The target is adenosylmethionine decarboxylase, an enzyme of polyamine biosynthesis. The site considered here is a patch of helices and neighbouring loops that mixes charged and hydrophobic side chains, and the binder is an antibody Fv. All structures and binding outcomes below are computational estimates, and none has been measured.

Target sequence: MARIQAIIGLIKDCSLEKLENIALMEGMLEKAAKLMDLTLLKTVSHKFSPQGLTAVALLAESHIAIHTYPEENSIFVEVMSCGRGDAKKVLEFMENMLGGKAEIVLDKIIGGE

Starting Fv: VH: QVQLVQSGAEVKKPGASVKVSCKASGYTFTDYAIHWVRQAPGQGLEWMGYIFAKYGRAKYNEKFRGKATMTSDTSASTAYMELSSLRSDDTAVYYCARPQEGKLAWAYWGQGTTVTVSS VL: DIVMTQSPSTLSASVGDRVTITCKASQDVDDLLAWYQQKPGKAPKLLISDADDLESGVPSRFSGSGSGTEFTLTISSLQPDDFATYFCQQYAFGSHTFGQGTKLEIK

Here is the predicted structure of the unmutated complex.
Amino acid sequence: MARIQAIIGLIKDCSLEKLENIALMEGMLEKAAKLMDLTLLKTVSHKFSPQGLTAVALLAESHIAIHTYPEENSIFVEVMSCGRGDAKKVLEFMENMLGGKAEIVLDKIIGGE
Amino acid sequence: QVQLVQSGAEVKKPGASVKVSCKASGYTFTDYAIHWVRQAPGQGLEWMGYIFAKYGRAKYNEKFRGKATMTSDTSASTAYMELSSLRSDDTAVYYCARPQEGKLAWAYWGQGTTVTVSS
Amino acid sequence: DIVMTQSPSTLSASVGDRVTITCKASQDVDDLLAWYQQKPGKAPKLLISDADDLESGVPSRFSGSGSGTEFTLTISSLQPDDFATYFCQQYAFGSHTFGQGTKLEIK
Repeated sequence: MARIQAIIGLIKDCSLEKLENIALMEGMLEKAAKLMDLTLLKTVSHKFSPQGLTAVALLAESHIAIHTYPEENSIFVEVMSCGRGDAKKVLEFMENMLGGKAEIVLDKIIGGE
Repeated sequence: QVQLVQSGAEVKKPGASVKVSCKASGYTFTDYAIHWVRQAPGQGLEWMGYIFAKYGRAKYNEKFRGKATMTSDTSASTAYMELSSLRSDDTAVYYCARPQEGKLAWAYWGQGTTVTVSS
Repeated sequence: DIVMTQSPSTLSASVGDRVTITCKASQDVDDLLAWYQQKPGKAPKLLISDADDLESGVPSRFSGSGSGTEFTLTISSLQPDDFATYFCQQYAFGSHTFGQGTKLEIK
């Protein structure tokens, strides 16, 4: 039976300039996948007008999604993990890269042994 | 062609303030942050902070919080950096800089503004 | 705070020499590192972005390499115009940090 950890994080006080940089956000998702020891299959992203972007990384057994809110210096992060990866490490990595402070909003185990 | 043109050299007495300008041209001013950098005589480069005109928001290196105030005038495509309560160790060249398109490295620099604080 | 340490602080070399300048980061900065050249009285000039991307208009004798915590700037055949001070800069975190500089002088 599949066991999935689902984490939603909010990272506040981020570097505004970084939140607007789509290439940097895509690179951040690639590094997050490596940190979780998961294979990145595809990234889809869209930069909105006047501000903000959404990016989703499809991983072999999970996903990572981000939604930036530059007007609030913040980013929401969704991490689903089916493997050995520690989704909390992803939030720590992103917090450091973006210069912000992460808060876990939701941490759930879905399914069972 | 992107250009950043700074205001001229300033000589100030201790306790005064100074406002350095950085006029941008050749791009949409609101699309990029303008960073400020200090270089004291014979010293290295020190990041002070930025102003991002799109949001009207500044971010400061904590060392300069309360000392520097960074603002912008979107209608004039100009960023400003004001230093308050000047001391002799504020004597430096002050640069504005802007990132490359799609990257964070700074390809575009102003010519620098020398601020000299002497009694 | 991320500390960027350059070595050497001063480098004496002759025209035609191959020179290497090293920059070490106190934490992993991935490839988010730039190299700048600065001449007296002038603003810094961007040479290399993202560790190894040569800026347009910069001579091909300049190259960058490295990732993570250790980076190098190489000038393959030193020219008279290359005597200057070189700085590395990391931009992987919420603030920007420069190395202390490497002065390249005529031997």

Numbering is sequential along each chain. Binder residues are marked heavy or light, and unmarked residues belong to the target. At the start, heavy CDR2 covers Leu16, Glu20 and the loops around Gln51 and Glu71, while heavy CDR3 lies against Glu17, Lys18 and Leu24. The light chain meets Lys18, Lys31 and Asn96. Each mutant is made from, and compared with, the current lead.

The first mutant carries heavy Leu104→Phe, and the predicted verdict is detrimental. The leucine, in CDR3, rests against Glu17, Lys18 and Leu24. A rigid aromatic ring may be too bulky here, but the mutant complex cannot be modelled reliably, so that explanation is tentative. The starting design remains the lead.

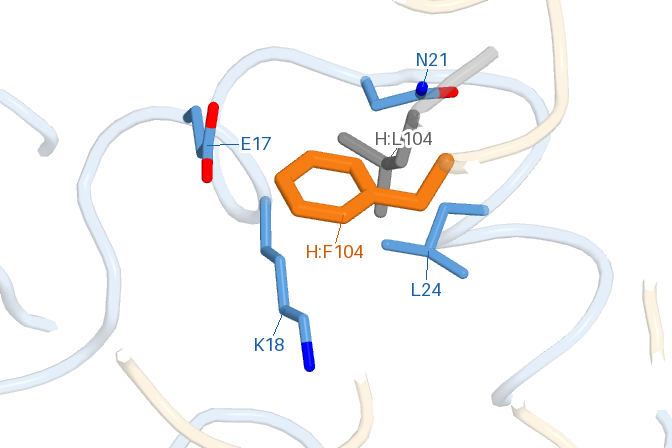
Heavy Leu104→Phe, with the old side chain in gray, the new one in orange, and target Glu17, Lys18, Asn21 and Leu24 in blue. The close-ups each come from a single predicted structure, whose polar contacts are dashed; a bond that most other predictions lack is treated as absent in the text.

Introduced into the current lead, light Leu32→Glu produces a predicted gain in binding. The leucine only grazes Met97, whereas the glutamate reaches from CDR1 to form a salt bridge with Lys18. The backbones of light Tyr91 and light Phe93 lose their hydrogen bonds to that lysine, but pairing its charge appears to be worth more. The change is carried forward.

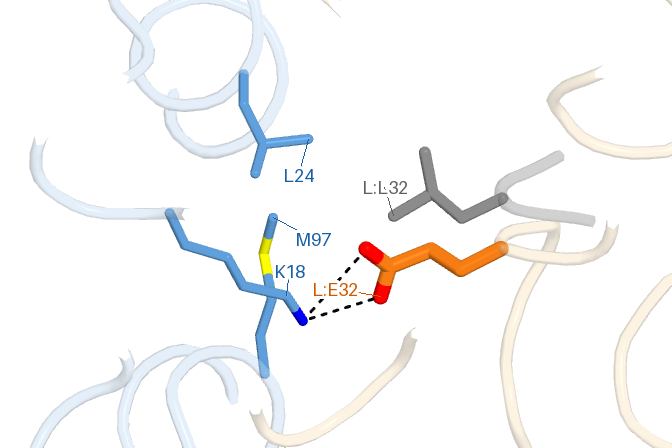
Light Leu32→Glu beside target Lys18, Leu24 and Met97.

Predicted affinity for the mutant combining heavy Pro99→Ser and heavy Leu104→Ile stays about the same. The proline has only a marginal contact with Glu17, and the serine has no lasting partner on the target. Isoleucine covers Glu17, Lys18 and Leu24 much as leucine does, and the backbone of light Tyr91 regains its bond to Lys18. Neither change is kept.

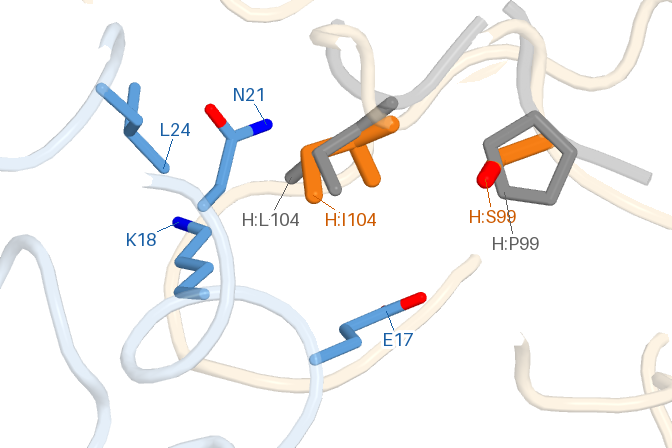
Heavy Pro99→Ser and heavy Leu104→Ile with target Glu17, Lys18, Asn21 and Leu24.

Should heavy Arg57→Lys and light Gly94→Asn be adopted, the target is expected to be held more tightly. The lysine keeps the arginine's hydrogen bonds to Asn73 and the Glu71 backbone. It gives up the bond to the Pro70 backbone and the packing against Glu71, and leans on Leu16 instead. Where glycine scarcely reaches Ser15, asparagine lies against it and hydrogen-bonds to the Asp13 backbone. Heavy Ala33 and heavy His35 also gain packing against Glu17, while light His96 loses its hydrogen bond to it. Either change could account for the gain, and both enter the lead.

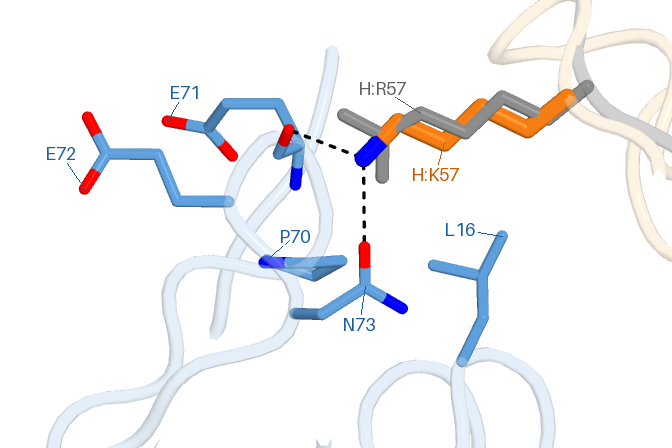
Heavy Arg57→Lys among target Leu16, Pro70, Glu71, Glu72 and Asn73.

What heavy Leu104→Gln does, in essence, is leave predicted binding as it was. Glutamine still lies along Lys18 and Leu24, but both this position and heavy Ala33 lose their packing against Glu17. Backbone hydrogen bonds from light Tyr91 and light Phe93 to Lys18 return and may compensate. The position seems to tolerate a polar side chain, and the lead retains leucine.

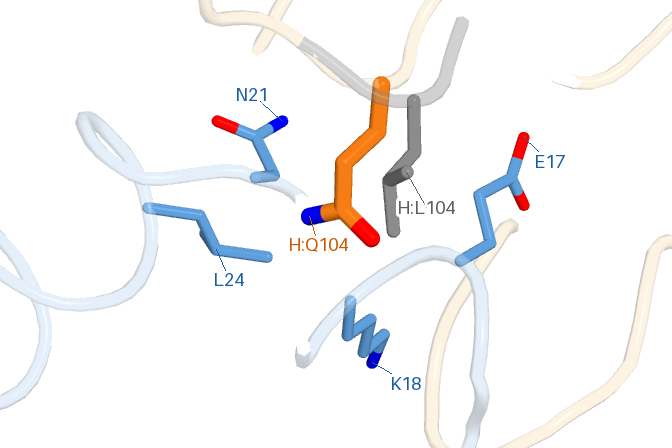
Heavy Leu104→Gln with target Glu17, Lys18, Asn21 and Leu24.

In the mutant with heavy Ala33→Tyr and heavy Phe52→Lys, computed binding is greatly diminished. In the lead, the small alanine sits against Glu17, and the phenylalanine ring spans Leu16, Glu17 and Glu20. Tyrosine may crowd Glu17, and lysine may be a poor substitute for a flat hydrophobic surface, even near acidic residues. With no trustworthy model of this complex, both ideas remain conjecture. The pair is discarded.

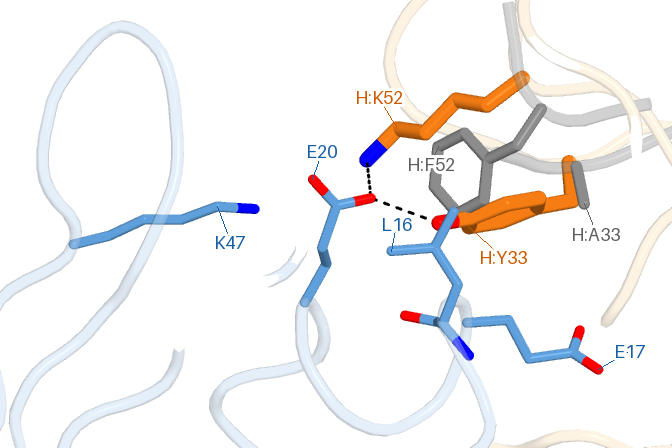
Heavy Ala33→Tyr and heavy Phe52→Lys near target Leu16, Glu17, Glu20 and Lys47.

For light Phe93→Gly, the computed verdict is beneficial. The ring's contact with Asn96 disappears, but the glycine backbone hydrogen-bonds to Lys18 and to the backbone of Met97. Light Tyr91 also recovers its backbone bond to Lys18. Removing the side chain probably lets light CDR3 fit more closely, outweighing the loss of the light Asn94 bond to Asp13 and of heavy His35 packing against Glu17. Glycine joins the lead.

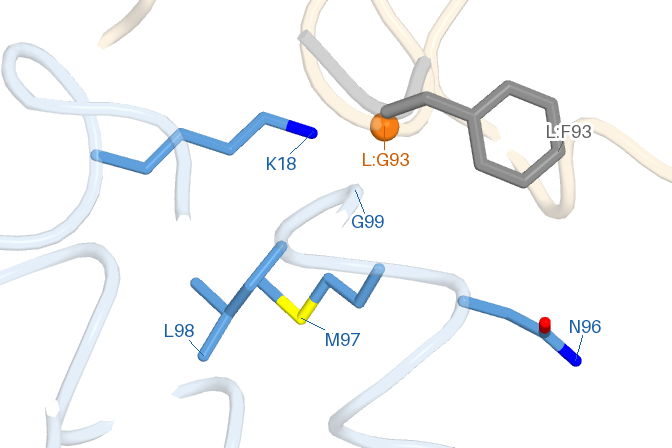
Light Phe93→Gly beside target Lys18, Asn96, Met97, Leu98 and Gly99.

Introduced together, heavy His35→Arg and light Tyr91→Gln produce a large loss in predicted binding. Arginine replaces the histidine's hydrogen bond to Glu17 with a salt bridge, and glutamine preserves the backbone bond to Lys18. Light Asp30 and light Glu32 gain contact with Met97, while packing is lost between heavy Lys54 and Glu20 and between heavy Leu104 and Glu17. These contacts do not readily explain so large a drop, and they show that a new salt bridge is no guarantee of improvement. Both changes are rejected.

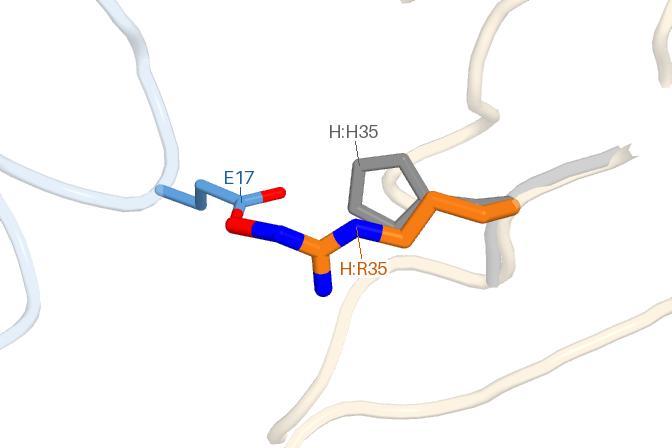
Heavy His35→Arg next to target Glu17.

Predicted affinity with heavy Gly102→Ala and light Asp30→Asn is essentially unchanged. Heavy residue 102 stays at the fringe of the site, near Asn21 and Ala23. The neutral asparagine gives up the salt bridge to Lys31 and merely brushes the target's Phe93, Asn96 and Met97. A new hydrogen bond from the heavy Glu101 backbone to Asn21 may offset that loss. The lead stays as it is.

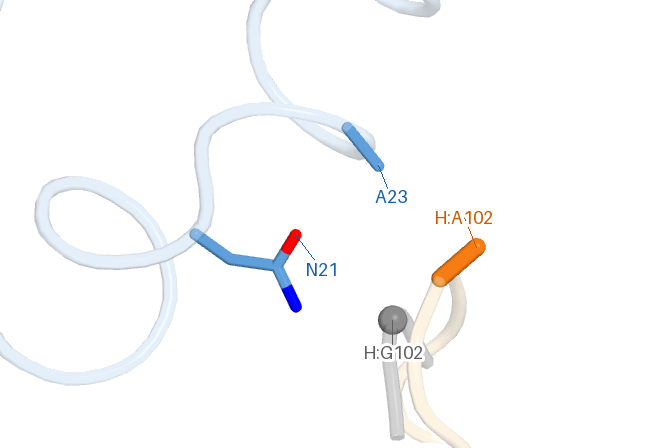
Heavy Gly102→Ala near target Asn21 and Ala23.

Should heavy Pro99→Ala and light Asn94→Asp be adopted, the target is predicted to be held about equally tightly. Alanine, like proline, hardly reaches Glu17. Aspartate, close to asparagine in shape, stays against Ser15 and adds a hydrogen bond to it, and heavy His35 regains its packing against Glu17. These additions bring no clear advantage, and neither change is retained.

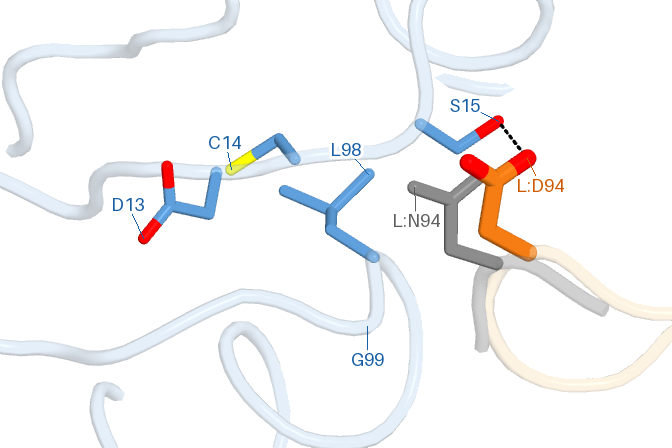
Light Asn94→Asp with target Asp13, Cys14, Ser15, Leu98 and Gly99.

What light Gly93→Ala does is reduce predicted binding. The position loses its backbone hydrogen bonds to Lys18 and Met97, although the backbone of light Ala92 picks up a bond to Lys18. Farther away, heavy Phe52 loses packing against Glu17, and heavy Lys54 against Glu20 and Gln51. Since both alanine and phenylalanine fare worse than glycine, the loop probably needs a conformation or close approach that even a methyl group hinders. Glycine stays.

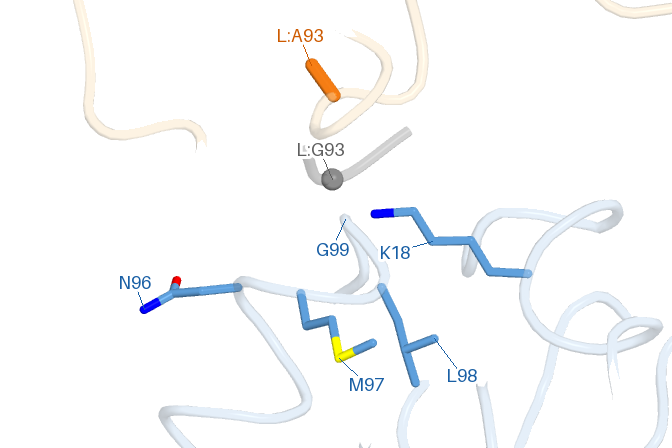
Light Gly93→Ala beside target Lys18, Asn96, Met97, Leu98 and Gly99.

In the mutant with heavy Tyr55→Gly and light Asp31→Thr, modelled binding is sharply diminished. The tyrosine nestles among Leu16, Glu20, Gln51, Pro70 and Glu71 and hydrogen-bonds to Glu20, and glycine replaces none of this. Nearby, heavy Phe52 and heavy Lys54 lose some contacts, though heavy Tyr50 gains one with Glu17. Threonine, for its part, forfeits the aspartate's salt bridge to Lys31. The penalty cannot be divided between the changes, and both are dropped.

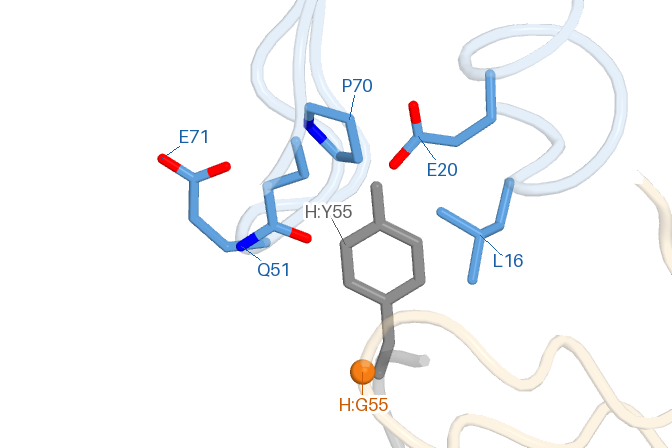
Heavy Tyr55→Gly among target Leu16, Glu20, Gln51, Pro70 and Glu71.

For heavy Leu104→Met together with light Ala92→Phe, the predicted verdict is beneficial. Methionine meets Glu17, Lys18 and Leu24, just as leucine does. The alanine only skims Lys18 and Met97, but phenylalanine lies against Asn96 and Met97, and an aromatic ring is a natural partner for methionine. Packing is also gained by heavy Tyr50 with Glu17, light Asp30 with Lys31, and light Glu32 with Met97. Both changes are carried forward.

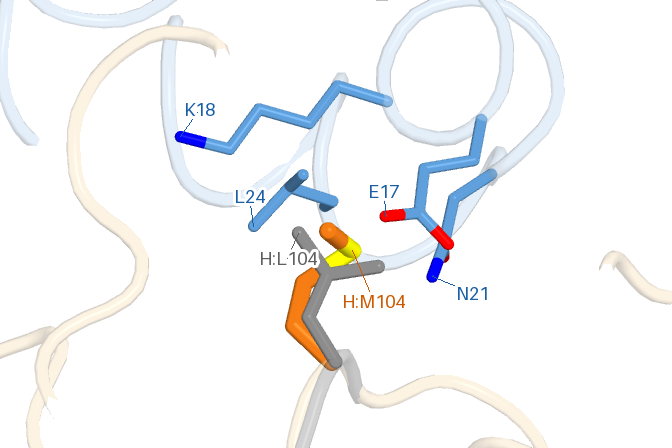
Heavy Leu104→Met with target Glu17, Lys18, Asn21 and Leu24.

Introduced into the current lead, heavy Met104→Ile produces no appreciable change in computed binding. The branched isoleucine reaches Glu17, Lys18 and Leu24 as the flexible methionine does, which suggests that this surface accepts several shapes of similar size. Methionine is retained.

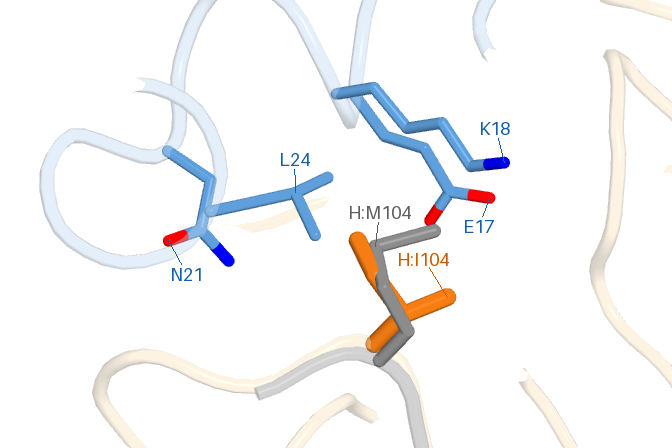
Heavy Met104→Ile with target Glu17, Lys18, Asn21 and Leu24.

Predicted affinity for the heavy Met104→Leu mutant stays about level, and the same target residues remain in contact. This mutant restores leucine while keeping light Phe92, so it separates the changes that entered together. Their gain can now be attributed mainly to light Ala92→Phe. The lead is unchanged.

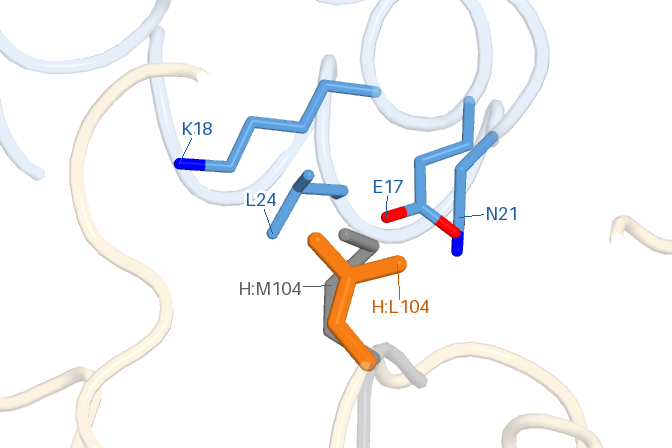
Heavy Met104→Leu with target Glu17, Lys18, Asn21 and Leu24.

Should heavy Tyr50→Leu and heavy Tyr55→Asp be adopted, the target is expected to be held far more weakly. Leucine keeps only a trace of the contact with Glu17. Aspartate retains only Leu16 from the tyrosine's partners, and its charge is probably unwelcome near Glu20 and Glu71. Heavy Phe52 loses its contact with Glu20, while heavy Lys54 leaves Pro50 and Gln51 and comes close to the like charge of Lys47. A new hydrogen bond from light Asn94 to the Gly99 backbone evidently cannot compensate. Neither change is kept.

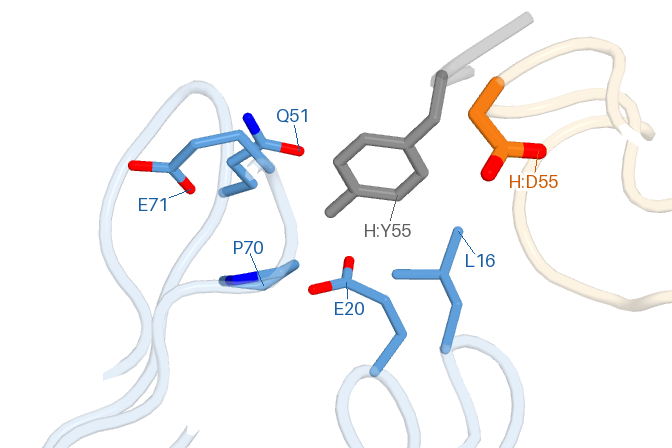
Heavy Tyr55→Asp among target Leu16, Glu20, Gln51, Pro70 and Glu71.

The best design of the series therefore carries heavy Arg57→Lys and heavy Leu104→Met, with light Leu32→Glu, light Ala92→Phe, light Phe93→Gly and light Gly94→Asn. Its predicted binding is far better than that of the start, and its interface is modelled with confidence.

Final Fv: VH: QVQLVQSGAEVKKPGASVKVSCKASGYTFTDYAIHWVRQAPGQGLEWMGYIFAKYGKAKYNEKFRGKATMTSDTSASTAYMELSSLRSDDTAVYYCARPQEGKMAWAYWGQGTTVTVSS VL: DIVMTQSPSTLSASVGDRVTITCKASQDVDDELAWYQQKPGKAPKLLISDADDLESGVPSRFSGSGSGTEFTLTISSLQPDDFATYFCQQYFGNSHTFGQGTKLEIK

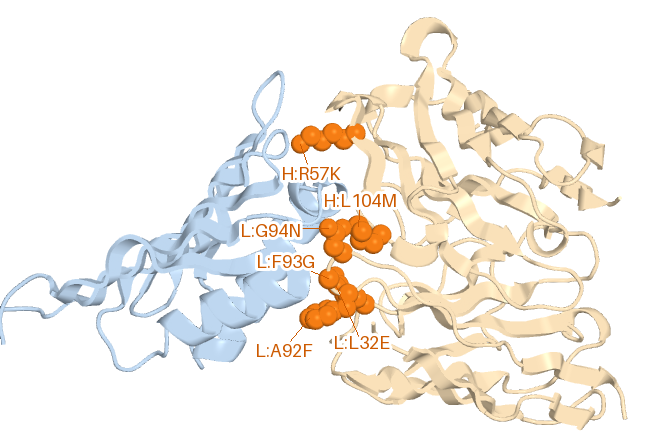
The whole final complex, with the target in pale blue, the binder in pale orange, and side chains that differ from the start as orange spheres.

Against this target, the predictions favor an aromatic heavy CDR2, with heavy Tyr50, heavy Phe52 and heavy Tyr55 covering the Leu16, Glu17 and Glu20 surface. Beside them, heavy Lys54 pairs with Glu20 and heavy Lys57 bonds to Glu71 and Asn73, while the small heavy Ala33 and the hydrogen-bonding heavy His35 meet Glu17. Heavy position 104 needs only a medium-sized side chain, with leucine, isoleucine, methionine and glutamine performing alike.

On the light chain, they favor an acid at position 32 to pair with Lys18, an aromatic ring at 92 against Asn96 and Met97, and glycine at 93 so that the backbone can hydrogen-bond. Light position 94 accepts asparagine or aspartate against Ser15. Light Asp30 and light Asp31 pair with Lys31, though the former appears replaceable.

The predictions argue against phenylalanine at heavy 104 and against a side chain at light 93. On the evidence of paired changes only, they also advise against enlarging heavy Ala33 or heavy His35 and against removing the aromatic rings of heavy CDR2.